Designing a minibinder against a 3'-5' exoribonuclease Rv2179c-like domain-containing protein

Target sequence: MSDDNTMDSVMIDLETMATGPNAGVIQVGAIPFNSRTGLVKPDLFEVDVDLHSALMLGGEVDASTVQFWRDLGGLQPKRPPKAMRSALTDLARWLGKYPDLKRVWAQGPSFDVAILEGYYRRAGIPIPWGYSMPRDTRTVYDLAKERGWSKPEGTQAVHTSLEDCRRQIICLMSALNVLRGNPEGEPKIG

Starting binder sequence: MKEELKEMIKKVLENPELRQEMYEFFKENLEKIKELSQEDIEEVKEELSEEFGLSLSEIKDVLVLLMLRGRGVFGFDFDDVAKIMILIINIFS

Predicted complex (target, then binder):
């Protein structure tokens, strides 16, 4: 099977009601992609989570995060929310479709990935990735910035999980292109 | 308002089925509760914690859970639910 067509990576993004490692979760998004080519398949994952159920699994809410969402006019669920347990099992089943998965990316996996791992452990559900799979897009960004990279226009967060995953993949692939020696990453005189 | 706040929280901690009554109480009295002195708030917190054998964090968690049950943060009345959640978290933080 060609490496050009394998989904070796997934981007994960959460929307949450706190900023700590036990944050209550209200939305989970994931997009499988090829980290060499940027290929994305149309089989995308997004689930809205019933906050009460997340809190029953040890999730937390903080006042400043509630105020953030209030200031934005709230996050309207795109679909009826699922119980946190169902969201976790659905994500695990969906990831199982990609047997070549090698990396689980997030913009700050010490937040998004660690939060999910906490929920998997508290729910008694096996974590659906290997302990060495998490990757941080921000580290890649920092290295690319040393070579003149900046985030592409139109990639600011919009605070919905699936769209933010898409924007994060755009940023990551742009940064990886620079690091891999594509023309836009070559040193300039000046 | 101090005694009314204490009694409402006591009622719902003893009988969680009264969560709708708790919601209406906080919604109608939000500004009056915000105007309570720090001394009054500390008295309510201490008495509830002692009576129920719960930490302030445990009381906070129960009240937030009851606030959300069957209602959803992002459903109808989000603004009111958010104000009440912020108030509860700030009281018991």

All structures and binding outcomes here are computed predictions, not measurements.

1. Is the binder mutation L68Y predicted to improve on the starting design? Yes, it is. In the binder's fourth helix, leucine lies against target L51 and H52, whereas tyrosine reaches M17, L51 and L75, a hydrophobic patch that plausibly suits a broad ring. The pose also shifts: binder R69 gains a salt bridge to target D50, while some packing elsewhere is lost. This variant becomes the baseline.

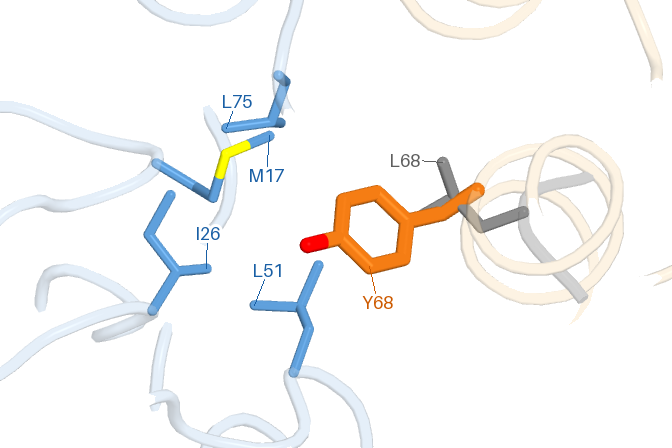
L68Y near target M17, I26, L51 and L75, with the old binder laid onto the new pose (old side chain gray, new orange, target residues blue). These views use one predicted model apiece and draw its polar contacts as dashes; the text goes by what most predictions agree on, which may be fewer bonds.

2. How should N90Y rank against the baseline in predicted binding? Far below it. This asparagine, in the binder's fifth helix, only grazes target A63. The tyrosine variant cannot be placed reliably on the target, so there are no contacts to explain the drop.

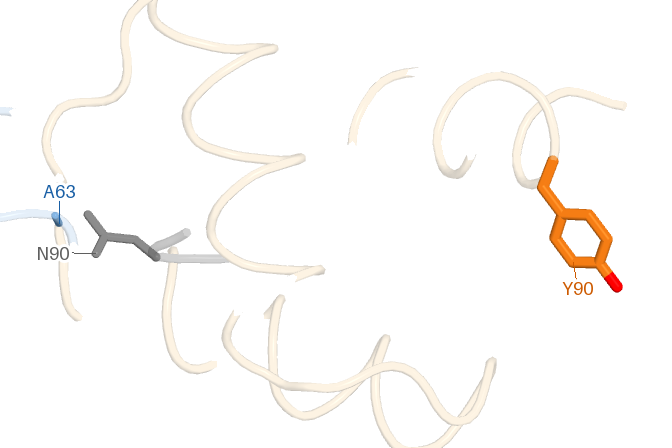
N90Y beside target A63, with the variant laid onto the earlier design's pose.

3. How would you describe the expected impact of Y68I on binding? Strongly negative. Isoleucine keeps target L51 but loses M17 and L75, and the salt bridge from binder R69 disappears. A short, branched side chain seems unable to span the patch that the ring covers.

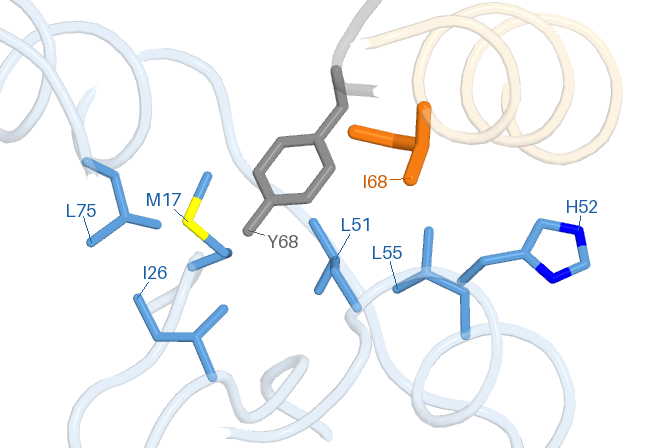
Y68I among target M17, I26, L51, H52, L55 and L75.

4. What does I86V do to modelled binding? It weakens it sharply. From the fifth helix, binder I86 rests on A63, V66 and Q67 of a target helix, while valine reaches only V66. Removing a single carbon apparently leaves this surface underfilled.

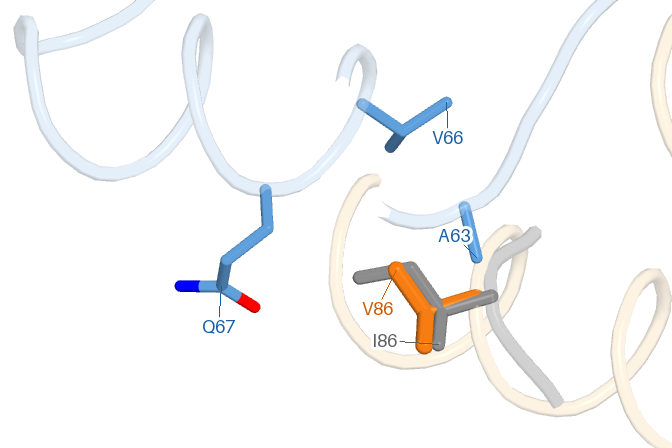
I86V facing target A63, V66 and Q67.

5. Would you expect F78I to improve on the baseline? No, it is predicted to be a large step backward. Binder F78, also in the fifth helix, spreads over target W69, R70, G74 and L75, and isoleucine retains only L75. Its branch close to the backbone may be the wrong shape for this junction of helix and loop.

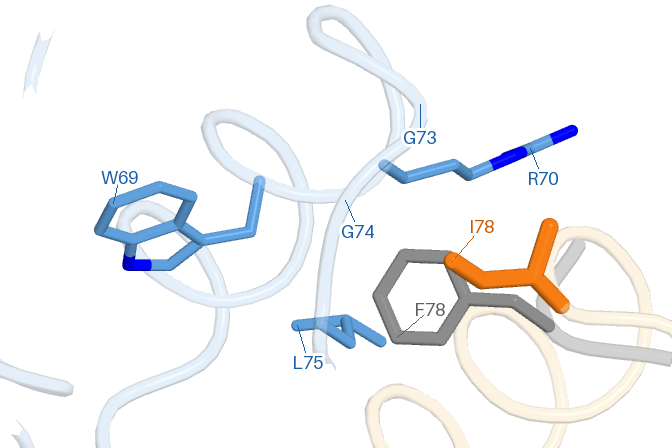
F78I with target W69, R70, G73, G74 and L75.

6. Where should R71Y rank in predicted binding? Above the baseline. In the fourth helix, arginine hydrogen-bonds to the backbone of target L75. Tyrosine keeps that bond, lies against L75 and Q76, and also hydrogen-bonds to Q76. Elsewhere, binder V64 meets target V61 and binder R69 loses its salt bridge. Fuller coverage of the target loop probably outweighs that loss, and R71Y is carried forward.

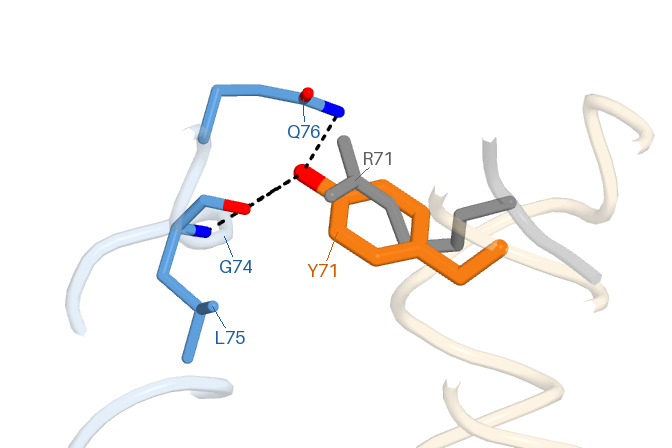
R71Y alongside target G74, L75 and Q76.

7. What impact is L65G likely to have on binding? A positive one, by the prediction. Leucine in the fourth helix presses on target L51, H52 and L55, whereas glycine scarcely brushes H52 and L55. Binder R69 regains its salt bridge to target D50, binder Y71 bonds to the backbone of target Q76, and binder Y68 exchanges target L75 for I26. Removing bulk may let these neighbours settle more comfortably. L65G joins the baseline.

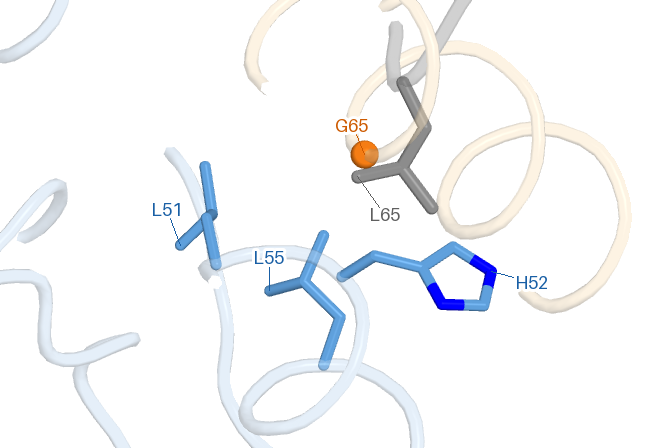
L65G opposite target L51, H52 and L55.

8. What does G65N do to predicted binding? It weakens it greatly. Where glycine makes little contact, asparagine leans on target H52 and hydrogen-bonds to its backbone. These added contacts do not explain the loss, though the position may simply have too little room for the side chain.

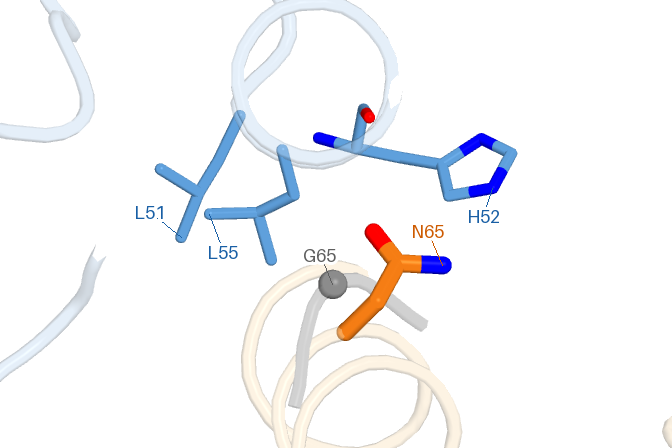
G65N with target L51, H52 and L55.

9. Is M85W predicted to be an improvement? No, it is a major setback. Methionine in the fifth helix touches target V66, and tryptophan adds M17. Nearby contacts rearrange, with binder I86 losing target Q67 and binder Y71 losing its bond to the backbone of target Q76. The rigid indole may gain its reach at the expense of the surrounding fit.

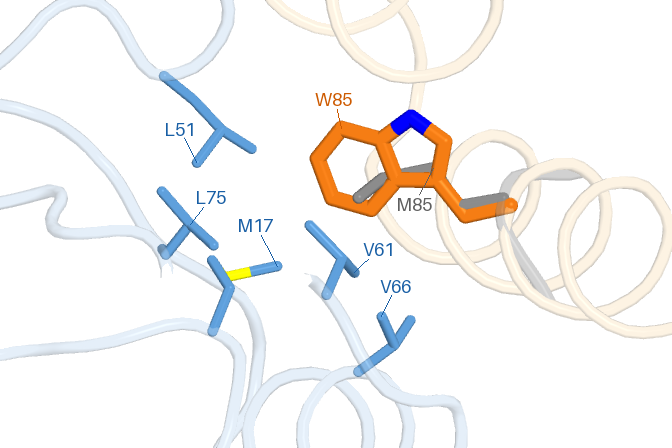
M85W among target M17, L51, V61, V66 and L75.

10. How does I86D compare with the baseline in computed binding? It falls far below. Aspartate gives up isoleucine's packing against target A63, V66 and Q67, keeping just a glancing touch on A63, and binder I89 loses that alanine too. A short, charged side chain is probably a poor match for this largely nonpolar surface.

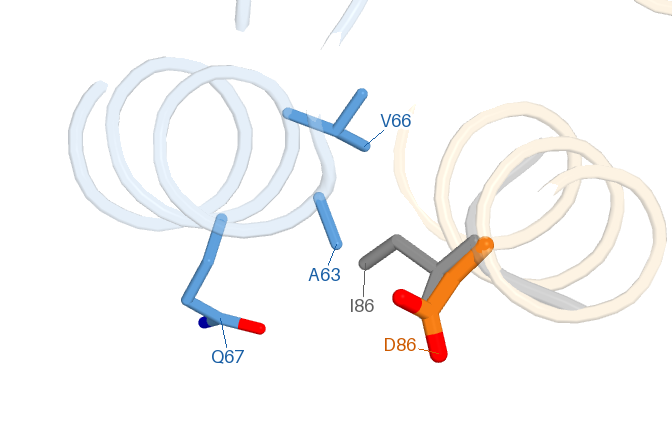
I86D facing target A63, V66 and Q67.

11. How would you describe the effect of R69Y on binding? Negligible, according to the prediction. Arginine in the fourth helix forms a salt bridge with target D50 and both touches and hydrogen-bonds to H52, while tyrosine merely rests on D50. New hydrogen bonds from binder Y68 and G72 to target L75 and Q76 may compensate. The baseline keeps R69.

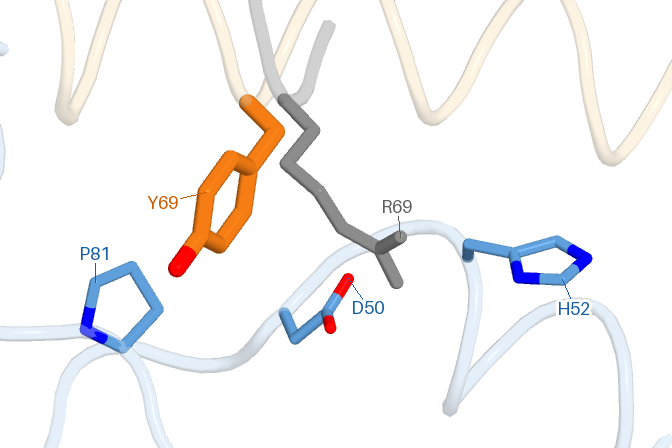
R69Y near target D50, H52 and P81.

12. What happens to modelled binding with G65Y? It becomes much weaker. Tyrosine sits against target H52, which glycine hardly touches, and the salt bridge between binder R69 and target D50 breaks. Leucine, asparagine and tyrosine all trail glycine, suggesting that the binder needs clearance here.

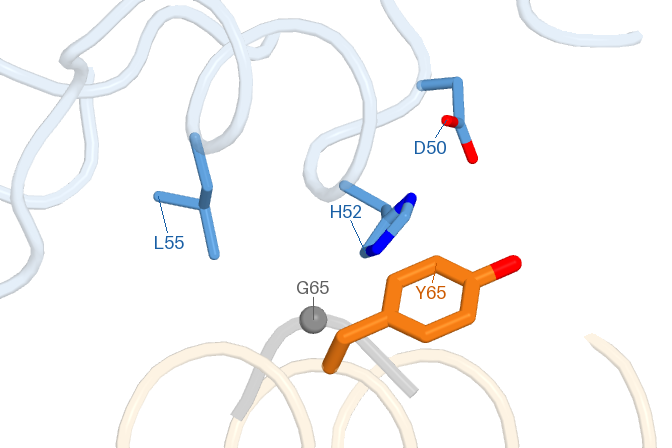
G65Y beside target D50, H52 and L55.

13. Does G72M improve on the baseline? Yes, the prediction is an improvement. Glycine in the fourth helix only skims target Q76 and P77, whereas methionine packs against D48 and P77. Binder Y71 also gains target P77, giving up its packing on Q76 and its bond to that residue's backbone. The long, flexible side chain seems to fill unused space, and G72M is kept.

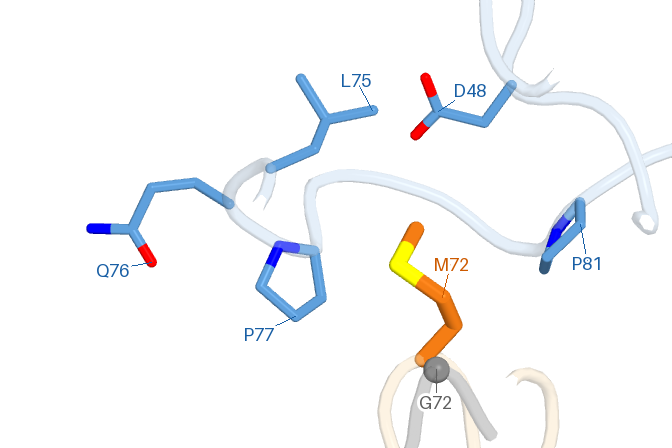
G72M with target D48, L75, Q76, P77 and P81.

14. Where would you place Y68L, which restores the starting residue? Below the baseline in predicted binding. Leucine keeps target M17 and L51 and trades I26 for L75, while binder M72 loses target D48 and binder F78 loses target G73. The ring may help seat the wider interface as well as covering its own patch.

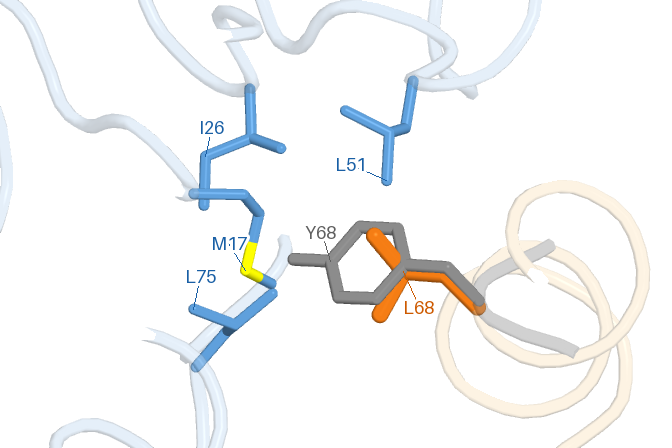
Y68L among target M17, I26, L51 and L75.

15. What is the expected impact of Y68I on the present baseline? Severely negative, as before. Isoleucine touches target L51 and L75 but loses M17 and I26, and binder M72 and F78 shed the same contacts as with leucine. Isoleucine misses target M17 in both of its trials, perhaps because branching near the backbone limits its reach.

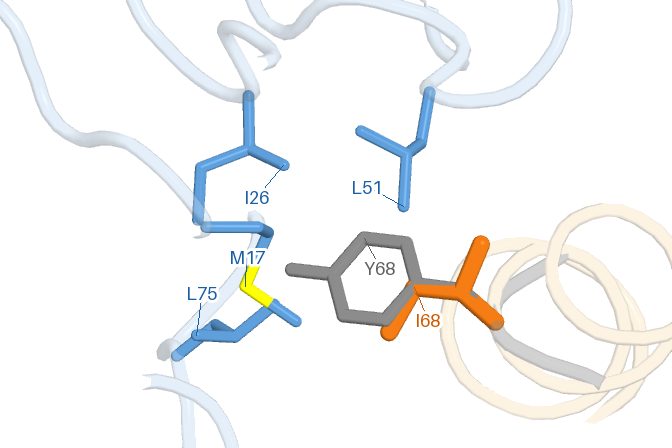
Y68I with target M17, I26, L51 and L75.

16. What does D61Q do to binding? Nothing notable, as predicted binding holds steady. From the fourth helix, both side chains lie against target L55, and glutamine adds a hydrogen bond to its backbone. That bond may do little more than replace one to water. D61 stays.

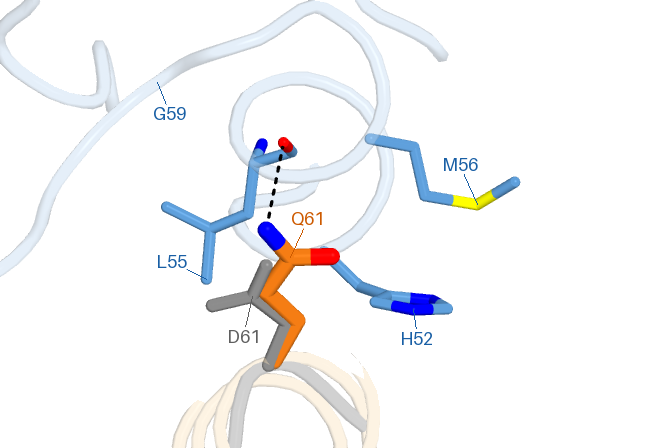
D61Q near target H52, L55, M56 and G59.

17. Is F78L predicted to do better than the baseline? No, the two are roughly equal, and F78 stays. Leucine lets go of target W69 and R70 but holds G73 and G74. Isoleucine, on an earlier baseline, lost G74 as well and fared far worse, so fitting against this glycine-containing loop may matter more than having an aromatic ring.

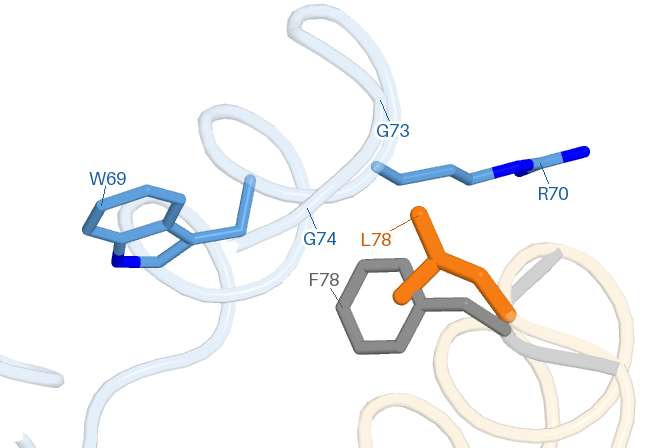
F78L beside target W69, R70, G73 and G74.

18. How should M85H rank in predicted binding? Far below the baseline. Methionine rests on target V66, but the histidine variant yields no trustworthy pose, leaving its contacts unknown. Together with M85W, this hints that the site prefers a flexible, nonpolar chain to a rigid ring.

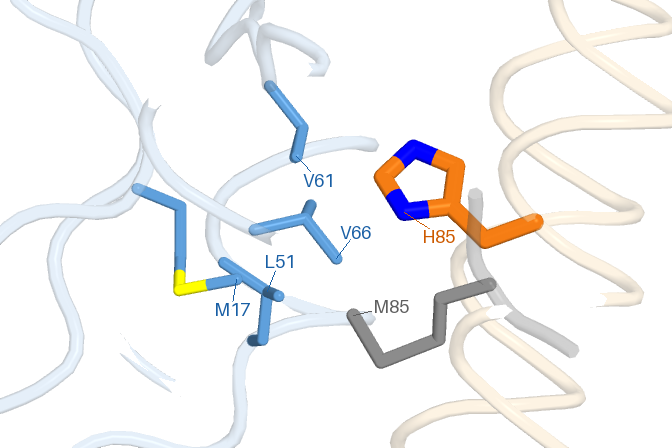
M85H with target M17, L51, V61 and V66.

The best design of the series carries L65G, L68Y, R71Y and G72M. Its interface is modelled with confidence, and it is predicted to bind far better than the start.

Final binder sequence: MKEELKEMIKKVLENPELRQEMYEFFKENLEKIKELSQEDIEEVKEELSEEFGLSLSEIKDVLVGLMYRGYMVFGFDFDDVAKIMILIINIFS

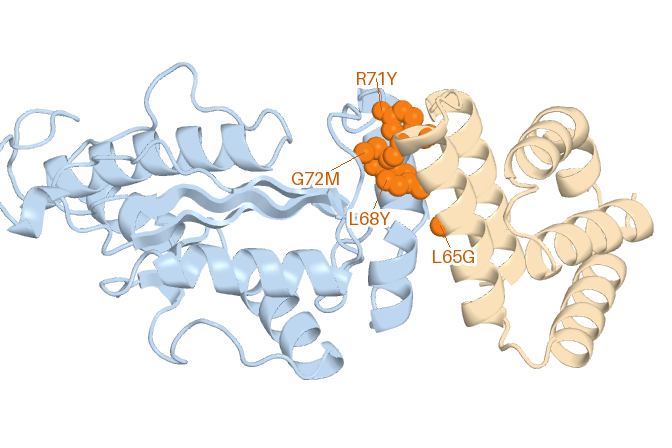
The whole final complex, with the target pale blue, the binder pale orange and the side chains that differ from the start as orange spheres.

What, then, does this target want from a binder? On the binder's fourth helix, the predictions favor tyrosine at 68 against target M17, I26 and L51, tyrosine at 71 along the target loop from L75 to P77, and methionine at 72 reaching target D48 and P77. At binder position 65 they favor glycine over every larger residue tried. Binder positions 61 and 69 look more forgiving, accepting glutamine and tyrosine respectively.

On the fifth helix, the predictions favor well-fitted hydrophobic side chains: phenylalanine or leucine at 78 against target G73 and G74, methionine at 85 on target V66, and isoleucine at 86 across target A63, V66 and Q67. They argue against giving the binder isoleucine at 68 or 78, a ring at 85, a shorter or acidic residue at 86, or tyrosine at 90.